User: What chemical problem does the OmpA-like domain of Porphyromonas gingivalis outer membrane protein 40 pose for this nanobody?

Target: PTVTRVVVDNVVYFRINSAKIDRNQEINVYNTAEYAKTNNAPIKVVGYADEKTGTAAYNMKLSERRAKAVAKMLEKYGVSADRITIEWKGSSEQIYEENAWNRIVVMTAAE

Starting nanobody: EVQLVESGGGLVQPGGSLRLSCAASGFFFSNRFMSWVRQAPGKGLEWIGRIYPDGSTKYNPSLKSLVTISRDNSKNTLYLQMNSLRAEDTATYYCARTSILNARASPDGLDYWGQGTTVTVSS

Advisor: The site mixes greasy surface with negative charge, so a binder must cover one while accommodating the other. The target presents aromatic Y13, Y96 and W101 and aliphatic V11 and V106, alongside acidic D9, E97 and E98. Numbering runs sequentially along each chain, without an antibody scheme. All structures and binding changes here are computed predictions, not measurements.

User: Will Y52->N in CDR2 let the binder engage the target more strongly?

Advisor: Yes, more strongly, by prediction. Binder Y52 rests against target E98 and W101 and hydrogen-bonds to E98. The smaller asparagine keeps only the W101 contact, while binder R32 gains a salt bridge to target D9, which may outweigh the loss. This variant becomes the incumbent, the design that further replacements build on.

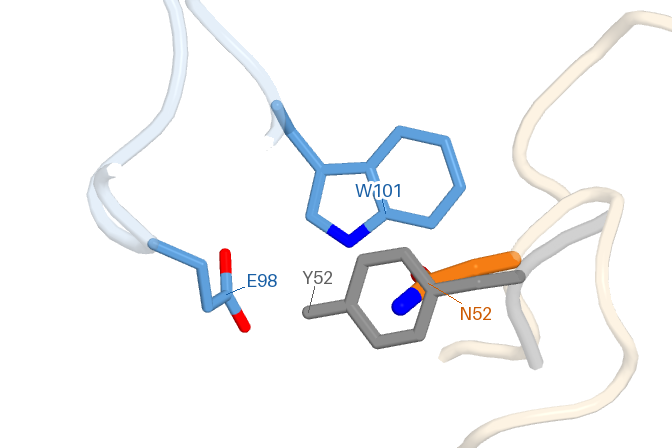
Y52->N beside target E98 and W101, with the old side chain gray, the new one orange and target residues blue. The close-ups each come from a single predicted structure, whose polar contacts are dashed; the discussion ignores those that don't recur across predictions.

User: Predict the consequence of N52->Y + T98->D for target engagement.

Advisor: Probably no change in engagement. Tyrosine recovers its hydrogen bond to target E98, and the bridge from binder R32 to target D9 disappears. Binder position 98, in CDR3, has no stable contact as either residue, and its separate effect is unknown. The incumbent stays.

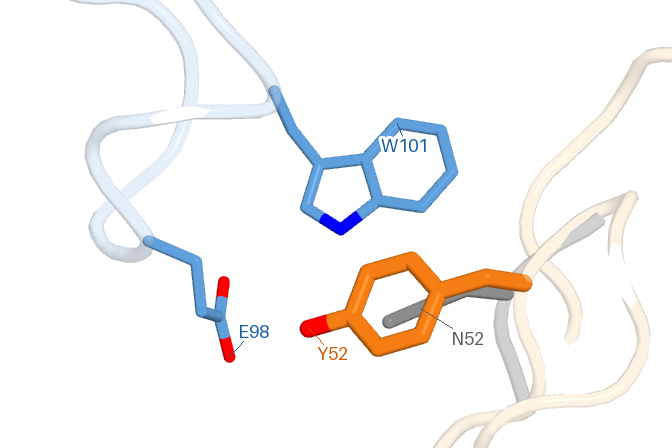
N52->Y beside target E98 and W101.

User: For binding, is A105->Y in CDR3 an upgrade or a downgrade?

Advisor: Neither; a predicted sideways move. The alanine only grazes target E97, and the large ring finds no lasting partner. Elsewhere, binder R50 and R104 reach target E97 and Y48 respectively, while binder A103 leaves target Y96. The incumbent is unchanged.

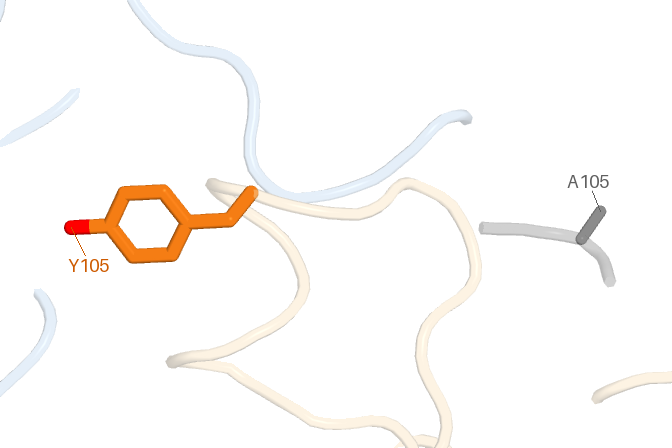
A105->Y, with the old binder laid onto the new pose and no target residue near enough to draw.

User: Judge the I100->F variant: does binding drop?

Advisor: Yes, predicted binding drops. Binder I100, in CDR3, nestles against target D9, N10, V11 and V106. With phenylalanine, the binder cannot be placed reliably. A rigid ring may fit this strand surface less well than a branched aliphatic chain. Isoleucine stays.

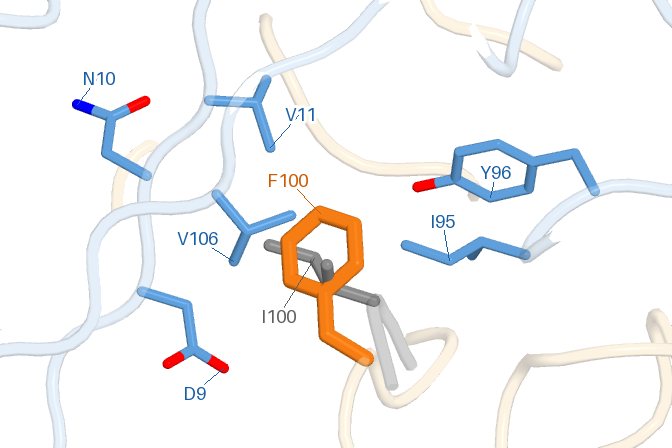
I100->F among target D9, N10, V11, I95, Y96 and V106.

User: What does N52->F + A105->S do to the strength of the complex?

Advisor: It is predicted to strengthen it. Phenylalanine lies against target E98 and W101, where asparagine meets only W101. Serine, like alanine, just brushes target E97. Broader packing could help, but this variant cannot divide the credit. Both replacements enter the incumbent.

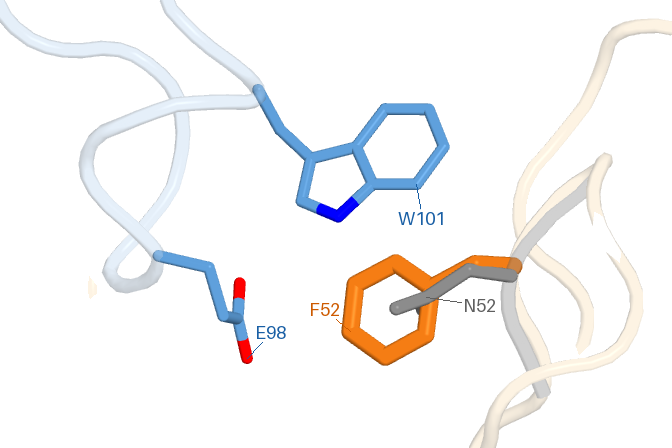
N52->F beside target E98 and W101.

User: Classify the effect of R50->K on affinity: enhancing, neutral, or detrimental?

Advisor: Enhancing, as modelled. In CDR2, arginine forms a salt bridge with target E98 alone, whereas lysine pairs with both E97 and E98. The charge is the same, so the gain plausibly comes from how lysine's compact tip sits between the carboxylates. K50 is carried forward.

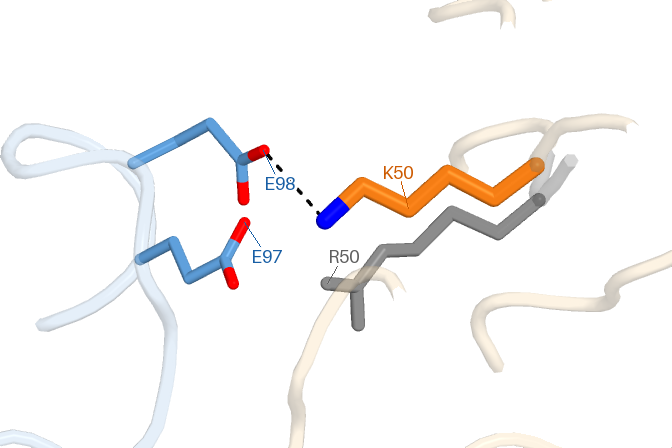
R50->K beside target E97 and E98.

User: Will N31->L in the binder's CDR1 make it engage more strongly?

Advisor: No, far less strongly, according to the prediction. The asparagine hydrogen-bonds to target N10, N28 and the backbone of V11, and its own backbone bonds to target Y13. Leucine is similar in size, but its side chain cannot hydrogen-bond, which probably explains why no dependable binding arrangement emerges. The incumbent keeps asparagine.

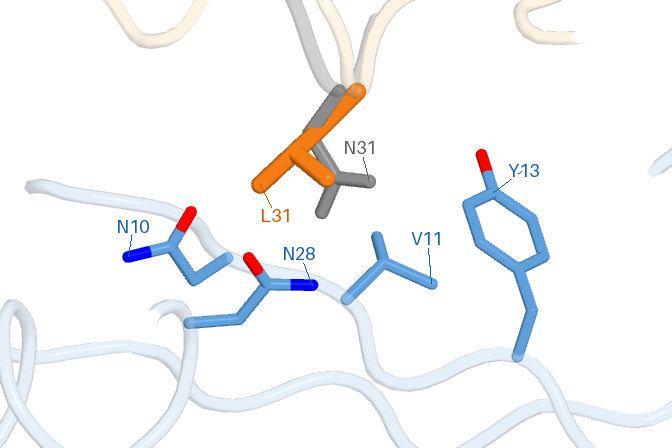
Binder N31->L among target N10, V11, Y13 and N28.

User: What consequence do you expect from K58->H + A103->I?

Advisor: Probably weaker engagement. Binder K58, in CDR2, bridges to target E97 and E98, while the mostly uncharged histidine offers just a hydrogen bond to E98. In CDR3, position 103 shifts from target Y96 to Q94 and I95, adding a backbone hydrogen bond with I95. Lost charge pairing is a plausible cause, though either replacement could be responsible. Neither is kept.

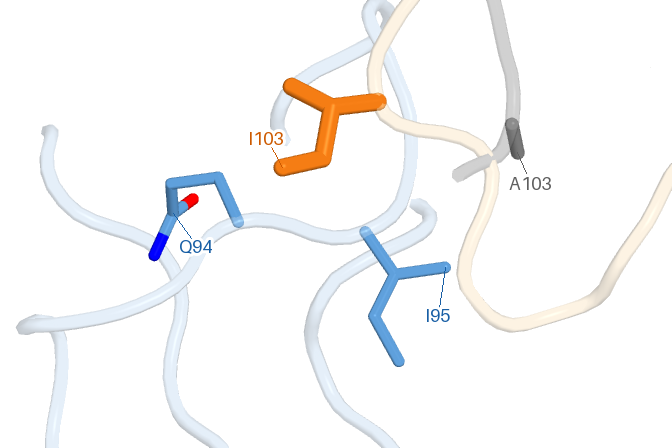
A103->I beside target Q94 and I95, with the old binder laid onto the new pose.

User: Is F52->Y + S105->A an upgrade or a downgrade?

Advisor: A downgrade in predicted binding. Tyrosine preserves the packing against target E98 and W101 and adds a hydrogen bond to E98. In the current incumbent, binder S105 hydrogen-bonds to target E97 through both side chain and backbone, and alanine loses that hold. Binder K58 also gives up its bridge to target E98. The two replacements' effects cannot be separated, and the incumbent stands.

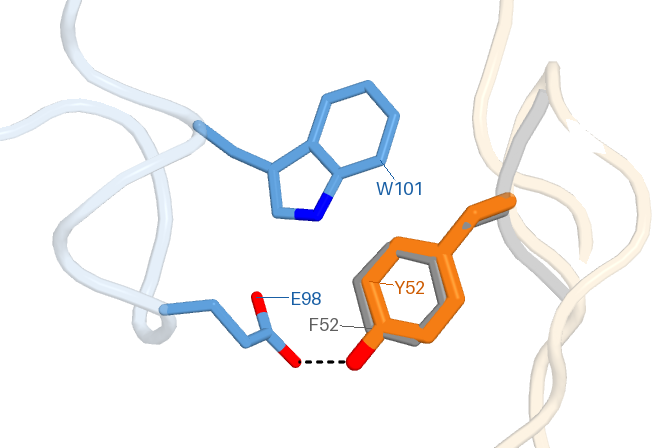
F52->Y beside target E98 and W101.

User: Judge F52->N: does binding drop?

Advisor: No, it is predicted to hold steady. Asparagine still touches target W101 and trades packing against E98 for a hydrogen bond. Binder K50 and K58 lose some charge pairing, while binder R97 gains a bridge to target D9. A ring therefore seems optional at position 52, although the incumbent retains F52.

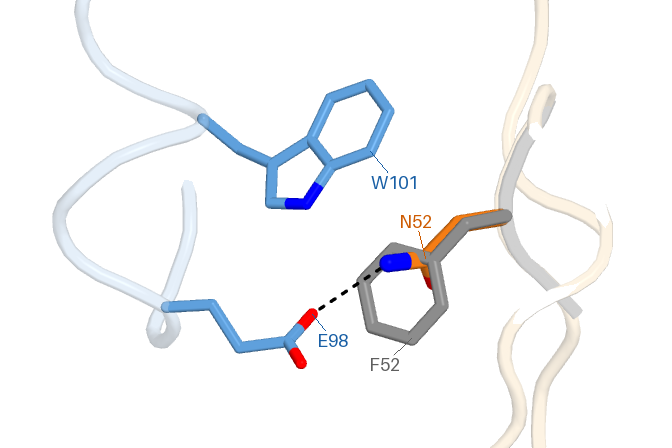
F52->N beside target E98 and W101.

User: What does A103->E + R104->N do to the strength of the complex?

Advisor: It weakens the modelled complex. Glutamate keeps alanine's contact with target Y96 and hydrogen-bonds to the E97 backbone, but brings negative charge close to target E97 and E98. Binder position 104 only skims E97 either way, yet loses its positive charge. Both replacements plausibly make CDR3 less suited to this acidic loop, and neither is adopted.

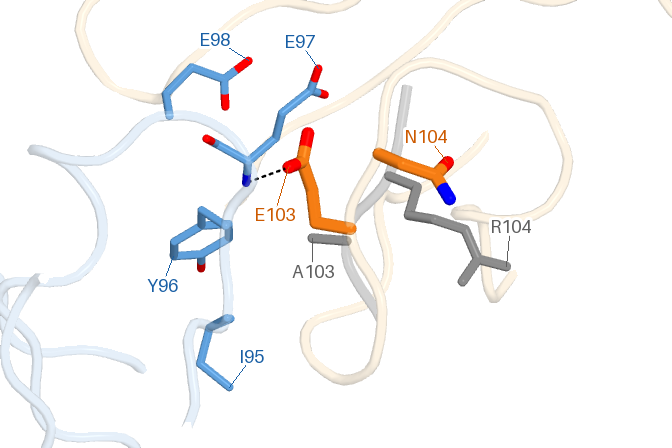
A103->E + R104->N near target I95, Y96, E97 and E98.

User: Is S105->R enhancing, neutral, or detrimental for affinity?

Advisor: Neutral, by prediction. Serine's hydrogen bonds to target E97 vanish, arginine settles on no partner, and binder K50 loses its bridge to E97. The contacts do not explain why this is tolerated, but the serine's bonds appear dispensable. The incumbent remains as it is.

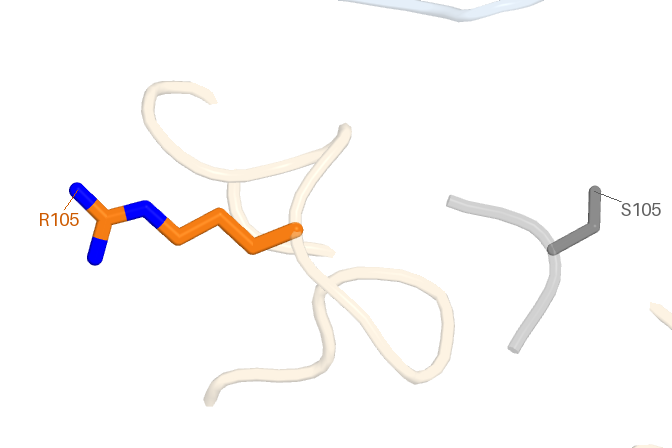
S105->R, with the old binder laid onto the new pose and no target residue near enough to draw.

User: Will I100->E + A103->Y let the binder engage more strongly?

Advisor: No, predicted engagement is far weaker. In the incumbent, I100 covers target D9, V11, I95 and V106, and A103 meets target Y96. The variant has no trustworthy placement from which to read new contacts. A carboxylate on a greasy patch beside target D9 is likely costly, though the bulky tyrosine may contribute. Both are discarded.

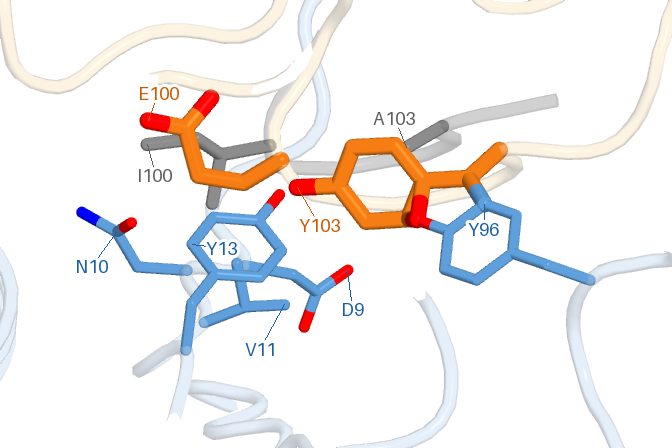
I100->E + A103->Y near target D9, N10, V11, Y13 and Y96, with the old binder laid onto the new pose.

User: Predict the consequence of F33->I + I100->W.

Advisor: Probably much weaker engagement. Binder F33, in CDR1, lies against target Y96 and W101, and I100 occupies the patch around target V11 and V106. With both replaced, the binder's position is uncertain. Tryptophan may be too bulky, in keeping with I100->F, but losing the F33 ring could also matter. The incumbent stays.

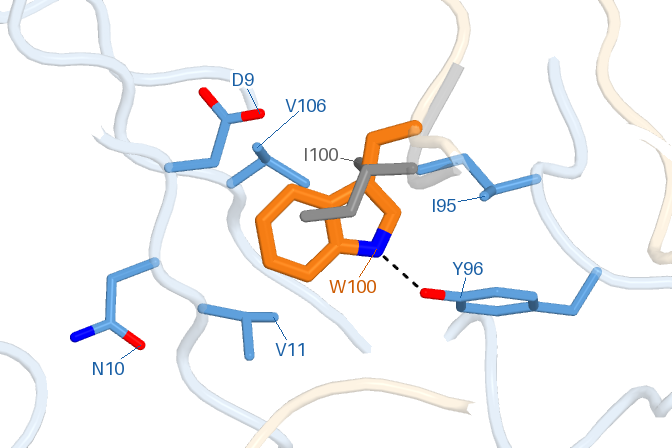
I100->W among target D9, N10, V11, I95, Y96 and V106.

User: Which design comes out best overall?

Advisor: The incumbent, carrying R50->K + Y52->F + A105->S relative to the start. Its predicted binding is far better than the starting nanobody's, with moderate confidence in the modelled interface.

Final nanobody: EVQLVESGGGLVQPGGSLRLSCAASGFFFSNRFMSWVRQAPGKGLEWIGKIFPDGSTKYNPSLKSLVTISRDNSKNTLYLQMNSLRAEDTATYYCARTSILNARSSPDGLDYWGQGTTVTVSS

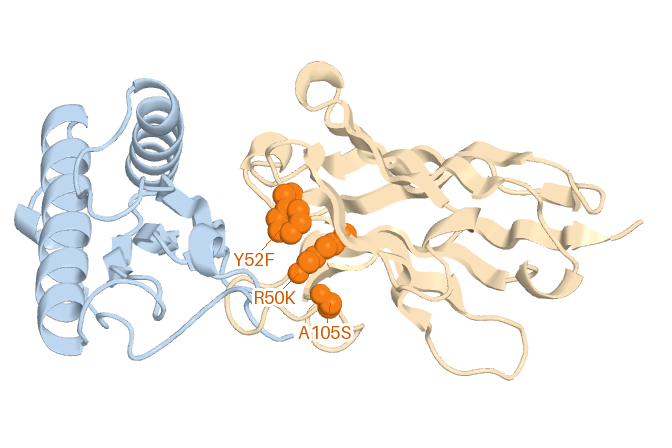
The whole final complex, with the target pale blue, the binder pale orange and side chains that differ from the start as orange spheres.

User: What does this target want from a binder?

Advisor: The predictions favor a hydrogen-bonding asparagine at binder position 31, facing target N10, V11 and N28, and a branched, aliphatic isoleucine at 100, over target V11, I95 and V106. They also favor lysines at binder 50 and 58 to meet target E97 and E98, with the cleaner evidence at 50.

Binder F33, F52, P53 and A103 cover the target's aromatic residues, although asparagine serves about as well at 52. Serine at binder 105 can hydrogen-bond to target E97, but arginine fares similarly without doing so.

The predictions argue against leucine at binder 31 and an aromatic ring at 100. On the less certain evidence of paired replacements, they also discourage acidic side chains at 100 or 103 and removing positive charge near the target's glutamates.